# Changing an antibody's contacts with a DUF2288 protein

The binder, an antibody Fv, covered a patch of helices, strands and loops on its target, a DUF2288 family protein from Gammaproteobacteria. That surface mixed hydrophobic side chains with charges of both signs. None of these binders was made or assayed; all structures and binding effects were computed.

Target sequence: MTDDLSQLIAEEKAKILAQTALIDWPALEKFYAQGKIILVDQSVNLVDVAYHLTLNNDDVIEQLISAELLTREFNPQAKRWHETQQQVWCVVIKPWVLVQATKD

Starting binder: VH: QVQLVESGGGLVKPGGSLRLSCVSSGFTFRWYWMSWVRQAPGGGLEWVANINDGEGAVYYVDSVKGRFTSSRDNTKNSLFLQLNSLRAEDTGIYYCTRSNNGLGNWGQGTLVTVSS VL: DVVLTQSPLSLPVILGQPASISCRSSQSLLDSDGNNYLNWFQQRPGQSPRRLIYKASNRDSGVPERFSGSGSGTDFTLEISRVEAEDVGIYYCMQAMEYPYTFGQGTKVEIK

A model of the two together, with the target as the first chain:
């Protein structure tokens, strides 16, 4: 039972990972203007956050919001990413577009 | 606990107006897209409007375009629906819902009756 | 608009027996991401709707295991494996594939 659940979770995260890509930030700017972008802090796993969104796991998501590990308004960073043509990790969990900065 | 509480319904004559409110708690309101759904006396459910916090972010079902306006005040955790030029077919229970993942949370509803 | 057709519209059931509700969509609800954007809702008498199932087959938190959803594309089913008295009410399917979101007509479940 526990091993079967662990395998199911791993399979769902693998599907999310397969849909995760490096995208140039300017290609995502329209979604930022539409309020669809969630910036995921580098200290958390992007695929894990996406997984909890697919489960509608409000408790986990609210904890991340409260800790400022998820943000939606990051104009100074978005401007810098525009200027540098920054690539970001991106995965779509409708209606959201999750992004995360690449490591330096 | 997610809570959504609608208010502002009542009896109004055709052509009249009402303003509905939805006050929320238990979640970070500014983060969530919100919808209005109404239920006709026969039980049918109709999604009416969706609002997010981005530019150009309010969608309306065709039957209410130009008559209904939705808005929000994120500092008061409040969602609003202005109902203008009301018609008998607008009669129903109006619910506010969180719409980010397909209407996962619903308020108790507020009754709007449009009758001569 | 996407039209959802539920069958049956009235479903008398016997306590402890299984029940099944069908929802057929006028368009495919299977997105390129591999998900089917079809949700199921329950409305008990005097209450507001409650979501039971999202993305065709995923139970919401707190929904009993006797509820299950299945299907893909245009044909979807909600099953209650053993009906309990608290399951009385109206069940709706809804598509979240595109705006406007649309609902099925509802299926009234009542105990014989």

Heavy- and light-chain positions carry the prefixes H: and L: and are numbered sequentially along each chain; target residues have no prefix. Each variant was built on, and compared with, the best design so far, called the template.

## L: tyrosine 37 to valine

In silico, valine at L:37 sharply lowered affinity for the target. The tyrosine, in CDR-L1, had rested against Lys94, and without it no reliable complex emerged. Valine was probably too short to cover the lysine's hydrocarbon stem.

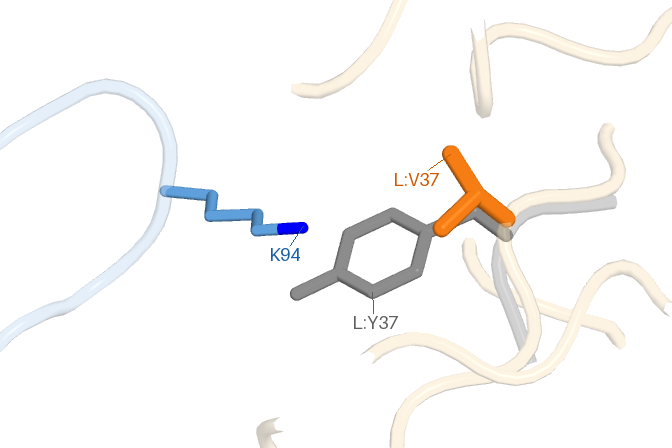
L: tyrosine 37 to valine beside Lys94, with the old side chain gray, the new one orange and target residues blue. Only one of the repeated predictions is pictured each time, with dashes for its possible hydrogen bonds; the text counts only contacts that most of the models share.

## H: tryptophan 31 to arginine

When introduced into this binder, arginine at H:31 severely impaired predicted binding. The CDR-H1 tryptophan had lain against Ile38, Ile65, Leu70, Thr71 and Arg72, whereas the variant had no dependable placement. A positive charge likely suited neither the hydrophobic residues nor neighboring Arg72.

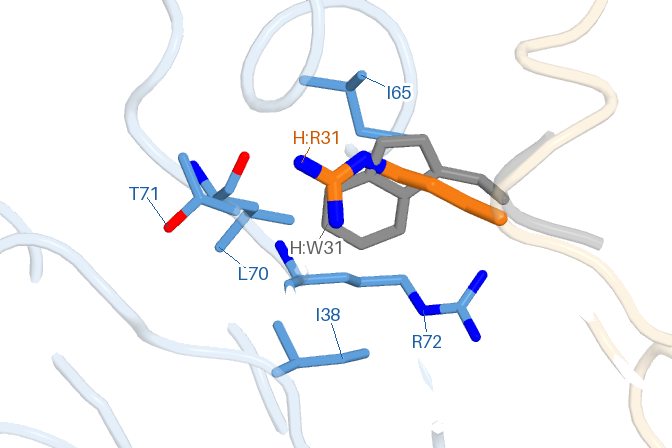
H: tryptophan 31 to arginine among Ile38, Ile65, Leu70, Thr71 and Arg72.

## H: threonine 28 to leucine and H: asparagine 100 to tyrosine

Together, leucine at H:28 and tyrosine at H:100 pushed predicted binding far downward. H:Thr28 had hydrogen-bonded to Glu62 and touched Ile65, while H:Asn100, in CDR-H3, had met Trp96. The variant's binding mode was uncertain. Losing the threonine hydroxyl may have mattered, but neither change was tried alone.

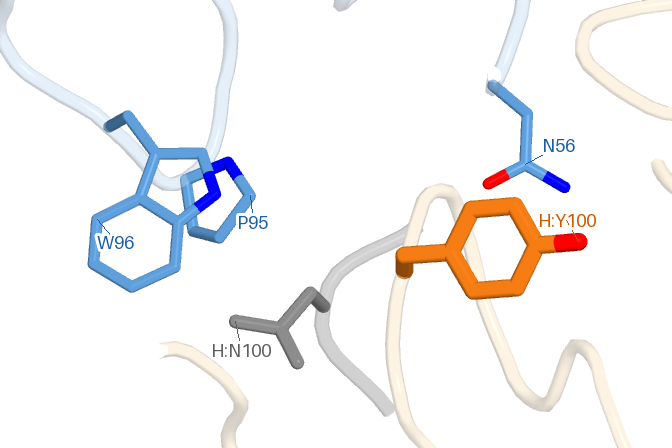
H: asparagine 100 to tyrosine near Asn56, Pro95 and Trp96.

## H: asparagine 100 to phenylalanine and L: tyrosine 54 to asparagine

In silico, phenylalanine at H:100 with asparagine at L:54 raised affinity, and this variant became the template. Where H:Asn100 had reached only Trp96, the ring also met Leu53 and Ile61, plausibly burying more hydrophobic surface. In the framework, L:Asn54 kept the tyrosine's hydrogen bond to the Leu55 backbone, added one to Asn56, and leaned on Asn56 instead of Leu55. Either change could have contributed.

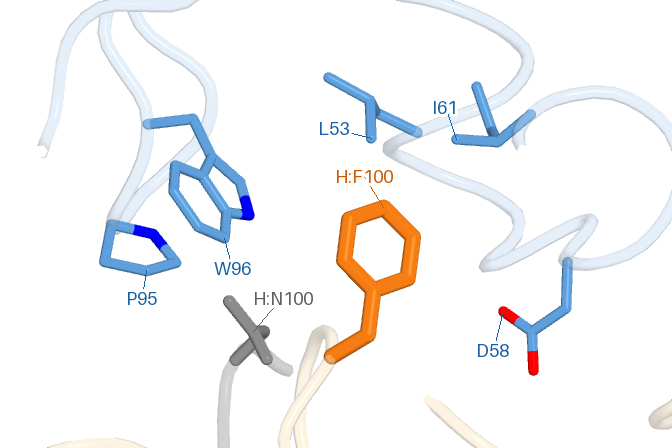
H: asparagine 100 to phenylalanine beside Leu53, Ile61 and Trp96.

## H: tryptophan 33 to phenylalanine

On its own, phenylalanine at H:33 impaired predicted binding. In this template the CDR-H1 tryptophan had spanned Arg72 and Trp96. The smaller ring kept only Trp96, and neighboring H:Tyr32 stopped packing against Glu62, suggesting a looser fit in these surroundings.

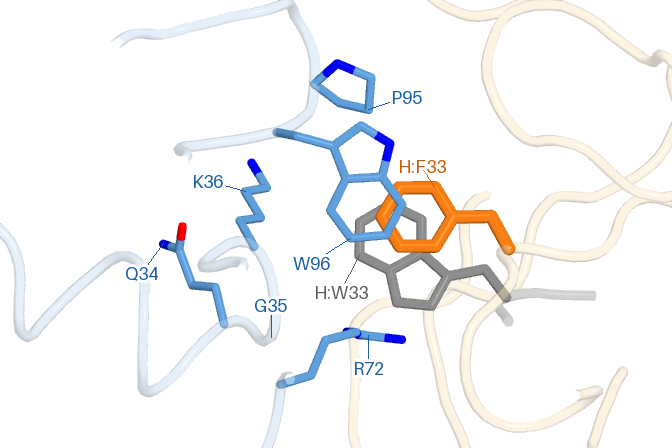
H: tryptophan 33 to phenylalanine near Arg72 and Trp96.

## H: tyrosine 32 to tryptophan and L: lysine 55 to arginine

Tryptophan at H:32 and arginine at L:55 jointly pushed predicted binding downward. The tryptophan touched Ile61, Ile65 and Trp96 but gave up the tyrosine's hydrogen bond to Glu62, and H:Phe100 lost its packing on Trp96. In CDR-L2, the arginine kept the lysine's bond to the Thr54 backbone but not that to Leu53. The new packing apparently did not repay these losses.

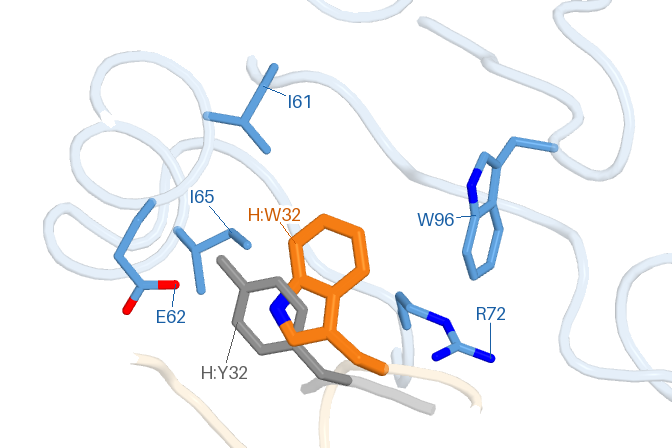
H: tyrosine 32 to tryptophan among Ile61, Glu62, Ile65 and Trp96.

## H: tyrosine 32 to isoleucine

In silico, isoleucine at H:32 greatly lowered affinity. Tyrosine had both bonded to Glu62 and packed against it and Ile65; the variant could not be placed with confidence. Isoleucine offered neither a ring nor a hydrogen-bond donor, which probably left this helix poorly held.

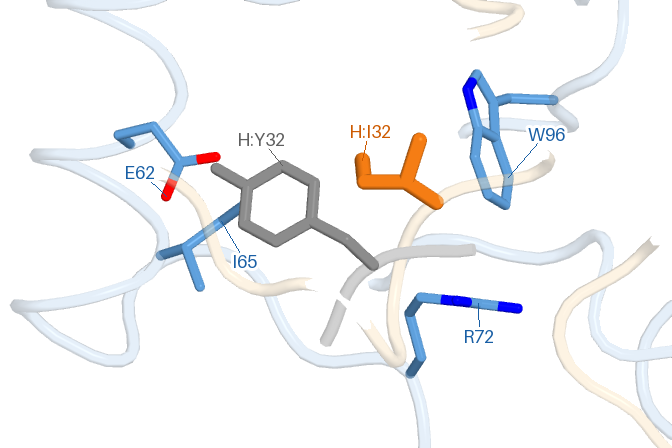
H: tyrosine 32 to isoleucine near Glu62 and Ile65.

## H: phenylalanine 100 to leucine, L: aspartate 31 to asparagine and L: tyrosine 37 to threonine

Introduced together, leucine at H:100, asparagine at L:31 and threonine at L:37 severely impaired predicted binding. No trustworthy complex remained. The changes removed the ring against Leu53, Ile61 and Trp96, the charge that paired with Lys94, and the ring against that lysine. The last echoed the valine variant, though their shares could not be separated.

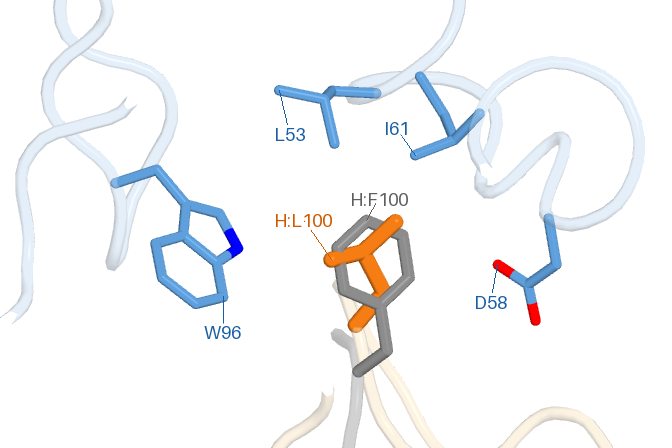
H: phenylalanine 100 to leucine beside Leu53, Ile61 and Trp96.

## H: tyrosine 32 to leucine

Leucine at H:32 pushed predicted binding downward. It made no lasting contact where tyrosine had held Glu62 and Ile65, and the binder shifted. H:Arg30 gained a salt bridge to Glu73, but H:Thr28 lost its bonds to Glu62. The tyrosine thus seemed to help position the whole loop.

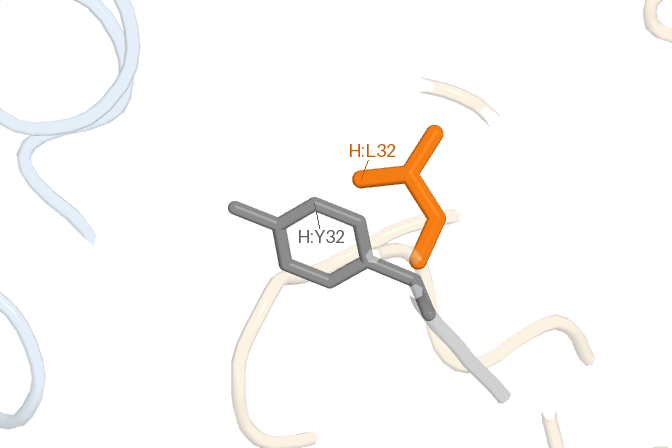
H: tyrosine 32 to leucine, with the earlier binder overlaid on the new pose and no target residue near enough to draw.

## H: threonine 28 to arginine and H: tyrosine 32 to serine

In silico, arginine at H:28 with serine at H:32 steeply lowered affinity. Both original side chains had bonded to Glu62 and touched Ile65, and the variant found no convincing pose. Arginine can pair with glutamate and serine retains a hydroxyl, but their lengths may have been unsuitable.

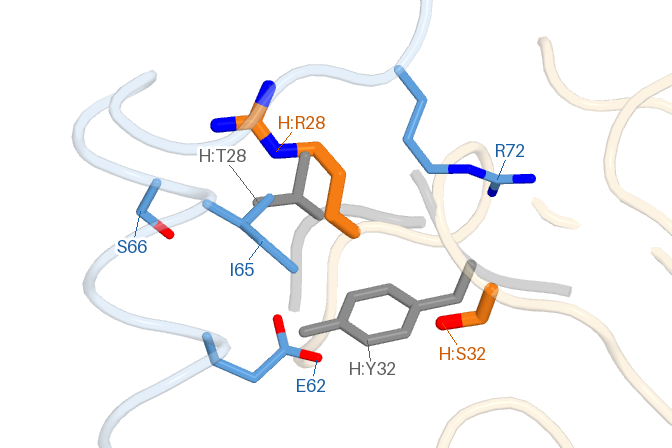
H: threonine 28 to arginine and H: tyrosine 32 to serine near Glu62, Ile65 and Ser66.

## H: phenylalanine 100 to valine and L: aspartate 31 to asparagine

When introduced into the template, valine at H:100 and asparagine at L:31 greatly impaired predicted binding. The complex was again uncertain, even with L:Tyr37 intact. Valine may have underfilled the space among Leu53, Ile61 and Trp96, while neutral asparagine could not keep the salt bridge to Lys94. Either loss might have been responsible.

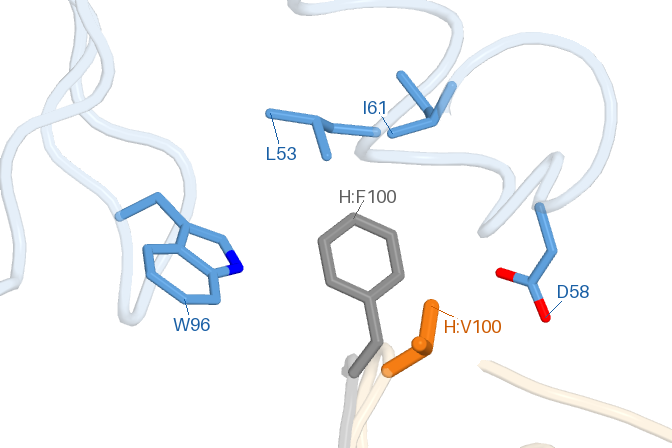
H: phenylalanine 100 to valine beside Leu53, Ile61 and Trp96.

## H: tryptophan 31 to phenylalanine, H: tryptophan 33 to phenylalanine and H: glycine 54 to alanine

Phenylalanines at H:31 and H:33, with alanine at H:54, pushed predicted binding upward and gave a new template. H:Phe31 gave up the tryptophan's hydrogen bond to the Leu70 backbone but packed against Leu70 and Thr71 as well as Ile38, Ile65 and Arg72. H:Phe33 kept Arg72 and Trp96 and added Gly35.

H:Ala54, like the glycine, made no stable contact, yet its CDR-H2 neighbors did: H:Asn52 gained bonds to Gln34 and Arg72, and H:Asp53 paired with Arg72. Since H:Phe33 alone had been unfavorable, its effect probably depended on the accompanying changes.

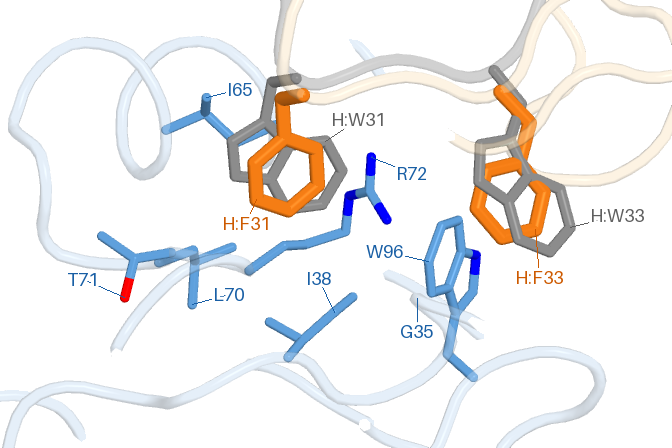
H: tryptophans 31 and 33 to phenylalanine near Gly35, Ile38, Ile65, Arg72 and Trp96.

## L: asparagine 58 to arginine

In silico, arginine at L:58 raised affinity, and it was carried forward. The CDR-L2 asparagine had bonded to the Thr54 backbone. Arginine instead formed a salt bridge with Glu12, lay against Leu55 and bonded through its backbone to Asn56. Its length and charge probably suited the reach to that helix. Elsewhere, L:Asp33 and L:Met97 engaged Lys94 and L:Asp60 bonded to Asn56, although H:Asp53 lost its salt bridge.

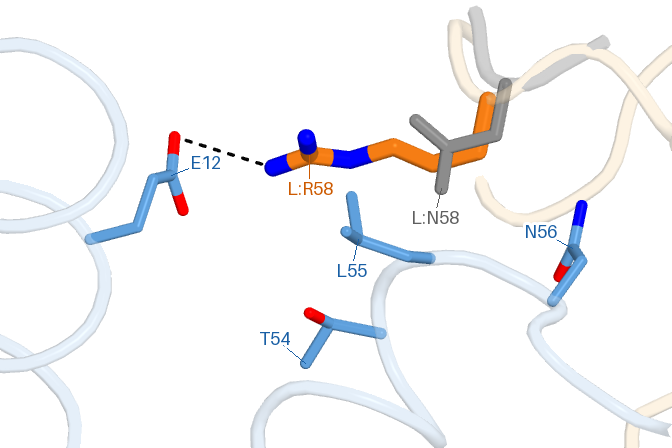
L: asparagine 58 to arginine beside Glu12, Thr54, Leu55 and Asn56.

## L: aspartate 33 to serine

Serine at L:33 had essentially no effect on predicted binding, so the template stayed. It traded the aspartate's bond to the Lys94 backbone for contact with Gln19. H:Asp53 regained Arg72 while H:Asn101 lost its bond to Asn56, and these exchanges may have balanced.

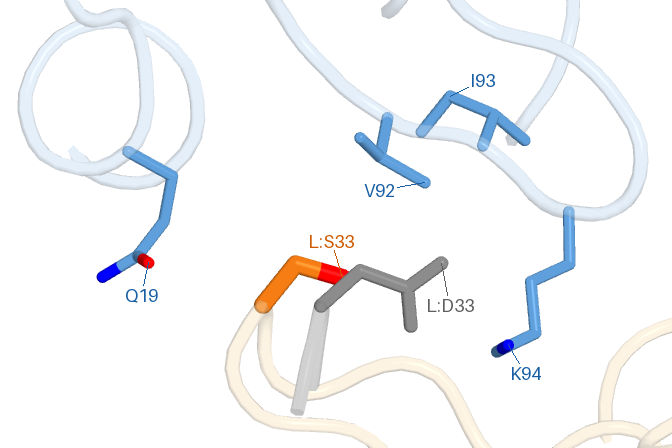
L: aspartate 33 to serine near Gln19 and Lys94.

## H: phenylalanine 27 to isoleucine and L: asparagine 35 to aspartate

Isoleucine at H:27 with aspartate at L:35 pushed predicted binding steeply downward. Position H:27 only grazed Glu62 before and after, and L:35 lost faint contacts with Thr54 and Ile93. Nearby hydrogen bonds to Lys94 and Asn56 disappeared. The direct contacts did not explain so large a fall; altered loop shapes were one possibility.

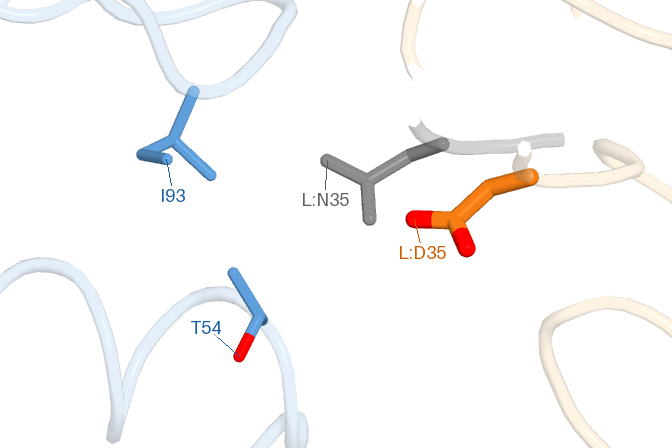
L: asparagine 35 to aspartate near Thr54 and Ile93.

## H: asparagine 101 to tyrosine, L: serine 32 to leucine and L: aspartate 33 to tyrosine

In silico, tyrosines at H:101 and L:33 with leucine at L:32 lowered affinity. H:Tyr101 replaced hydrogen bonds to Leu53 and Asn56 with packing, and bonded to Asp58, which lost its salt bridge with L:Arg51. L:Tyr33 exchanged the Lys94 bond for contact with Gln19 and Val92, while L:Leu32 lost serine's light touch on Gln19. Added bulk seemed a poor substitute for these polar links.

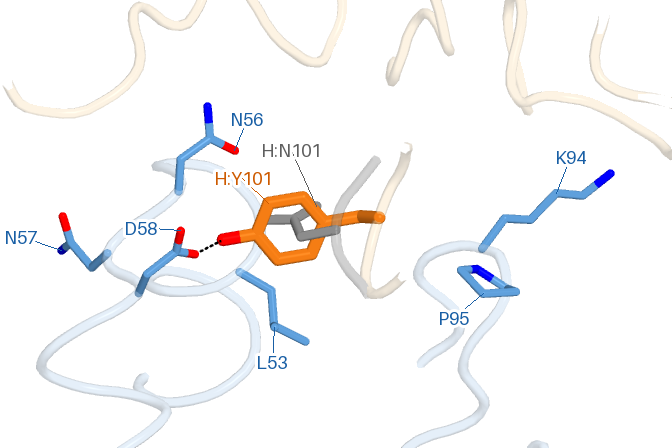
H: asparagine 101 to tyrosine beside Leu53, Asn56 and Asp58.

## H: phenylalanine 27 to leucine, H: phenylalanine 31 to leucine and L: aspartate 31 to glutamate

Introduced together, leucines at H:27 and H:31 and glutamate at L:31 severely impaired predicted binding, leaving no reliable complex. H:Phe27 and L:Asp31 had only brushed Glu62 and Lys94, respectively, whereas H:Phe31 had packed broadly around Ile38, Ile65 and Leu70. That ring was the likeliest loss, though the change was not isolated.

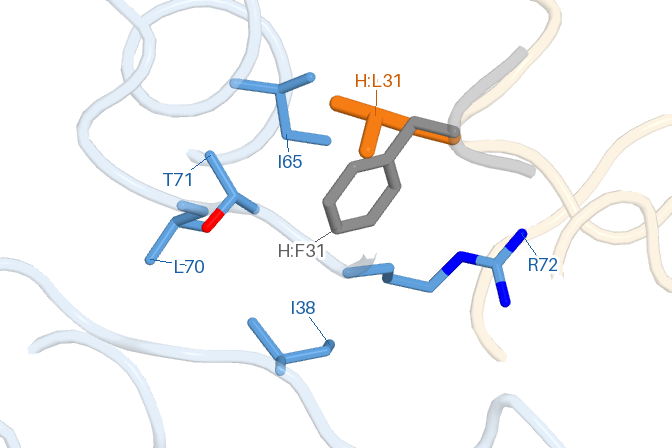
H: phenylalanine 31 to leucine among Ile38, Ile65, Leu70, Thr71 and Arg72.

## L: tyrosine 37 to tryptophan

Tryptophan at L:37 pushed predicted binding downward. It kept contact with Lys94 and added Pro95, but lost the hydrogen bond that tyrosine made to the Lys94 backbone in this template. L:Asp33, H:Phe100 and H:Asn101 each lost a bond too, suggesting that the larger ring disturbed the surrounding fit.

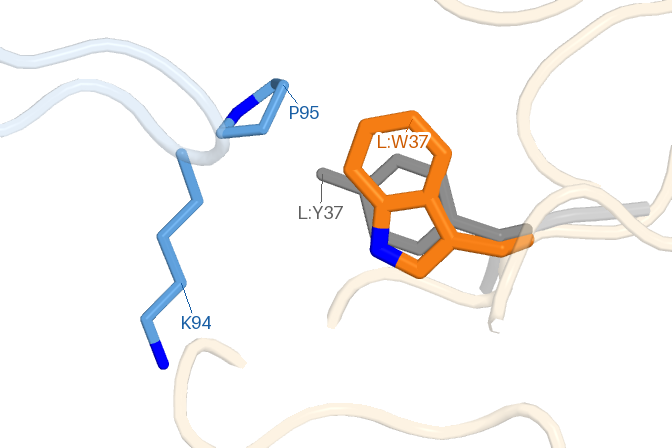
L: tyrosine 37 to tryptophan beside Lys94 and Pro95, with the earlier binder overlaid on the new pose.

## What the target wanted from a binder

The best design was the template that acquired L:Arg58, also carrying H:Phe31, H:Phe33, H:Ala54, H:Phe100 and L:Asn54. Its interface was modelled with confidence, and its predicted binding far exceeded that of the start.

Final binder: VH: QVQLVESGGGLVKPGGSLRLSCVSSGFTFRFYFMSWVRQAPGGGLEWVANINDAEGAVYYVDSVKGRFTSSRDNTKNSLFLQLNSLRAEDTGIYYCTRSFNGLGNWGQGTLVTVSS VL: DVVLTQSPLSLPVILGQPASISCRSSQSLLDSDGNNYLNWFQQRPGQSPRRLINKASRRDSGVPERFSGSGSGTDFTLEISRVEAEDVGIYYCMQAMEYPYTFGQGTKVEIK

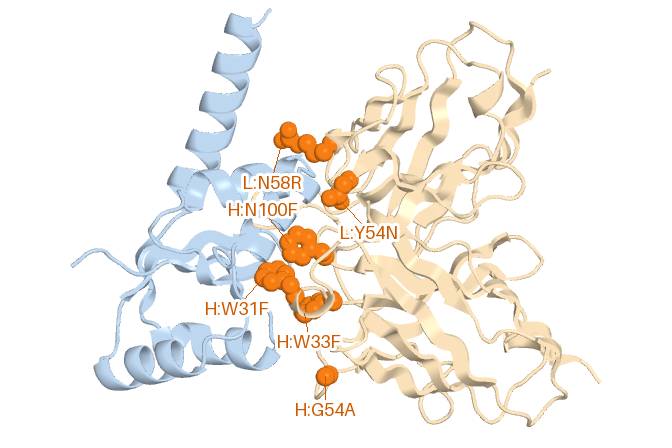
The whole final complex, with the target pale blue, the binder pale orange and side chains that differ from the start as orange spheres.

The predictions favored aromatic rings over the hydrophobic surface: H:Phe31 against Ile38, Ile65 and Leu70, and H:Phe100 against Leu53, Ile61 and Trp96. H:Phe33 fitted between them at Arg72 and Trp96, but was favored only in combination. Tyrosine suited H:32 and L:37, where it could both pack and hydrogen-bond, at Glu62 and Lys94 respectively.

Around these rings, the favored design kept H:Thr28 on Glu62 and placed asparagines at H:101 and L:54 beside Asn56. Arginines at L:58 and L:51 paired with Glu12 and Asp58, while L:33 tolerated serine as well as aspartate.

The predictions argued against a positive charge at H:31, against replacing either key tyrosine with an aliphatic residue or tryptophan, and against trading polar links for bulk. They also disfavored every combination that put an aliphatic residue in place of phenylalanine at H:27, H:31 or H:100.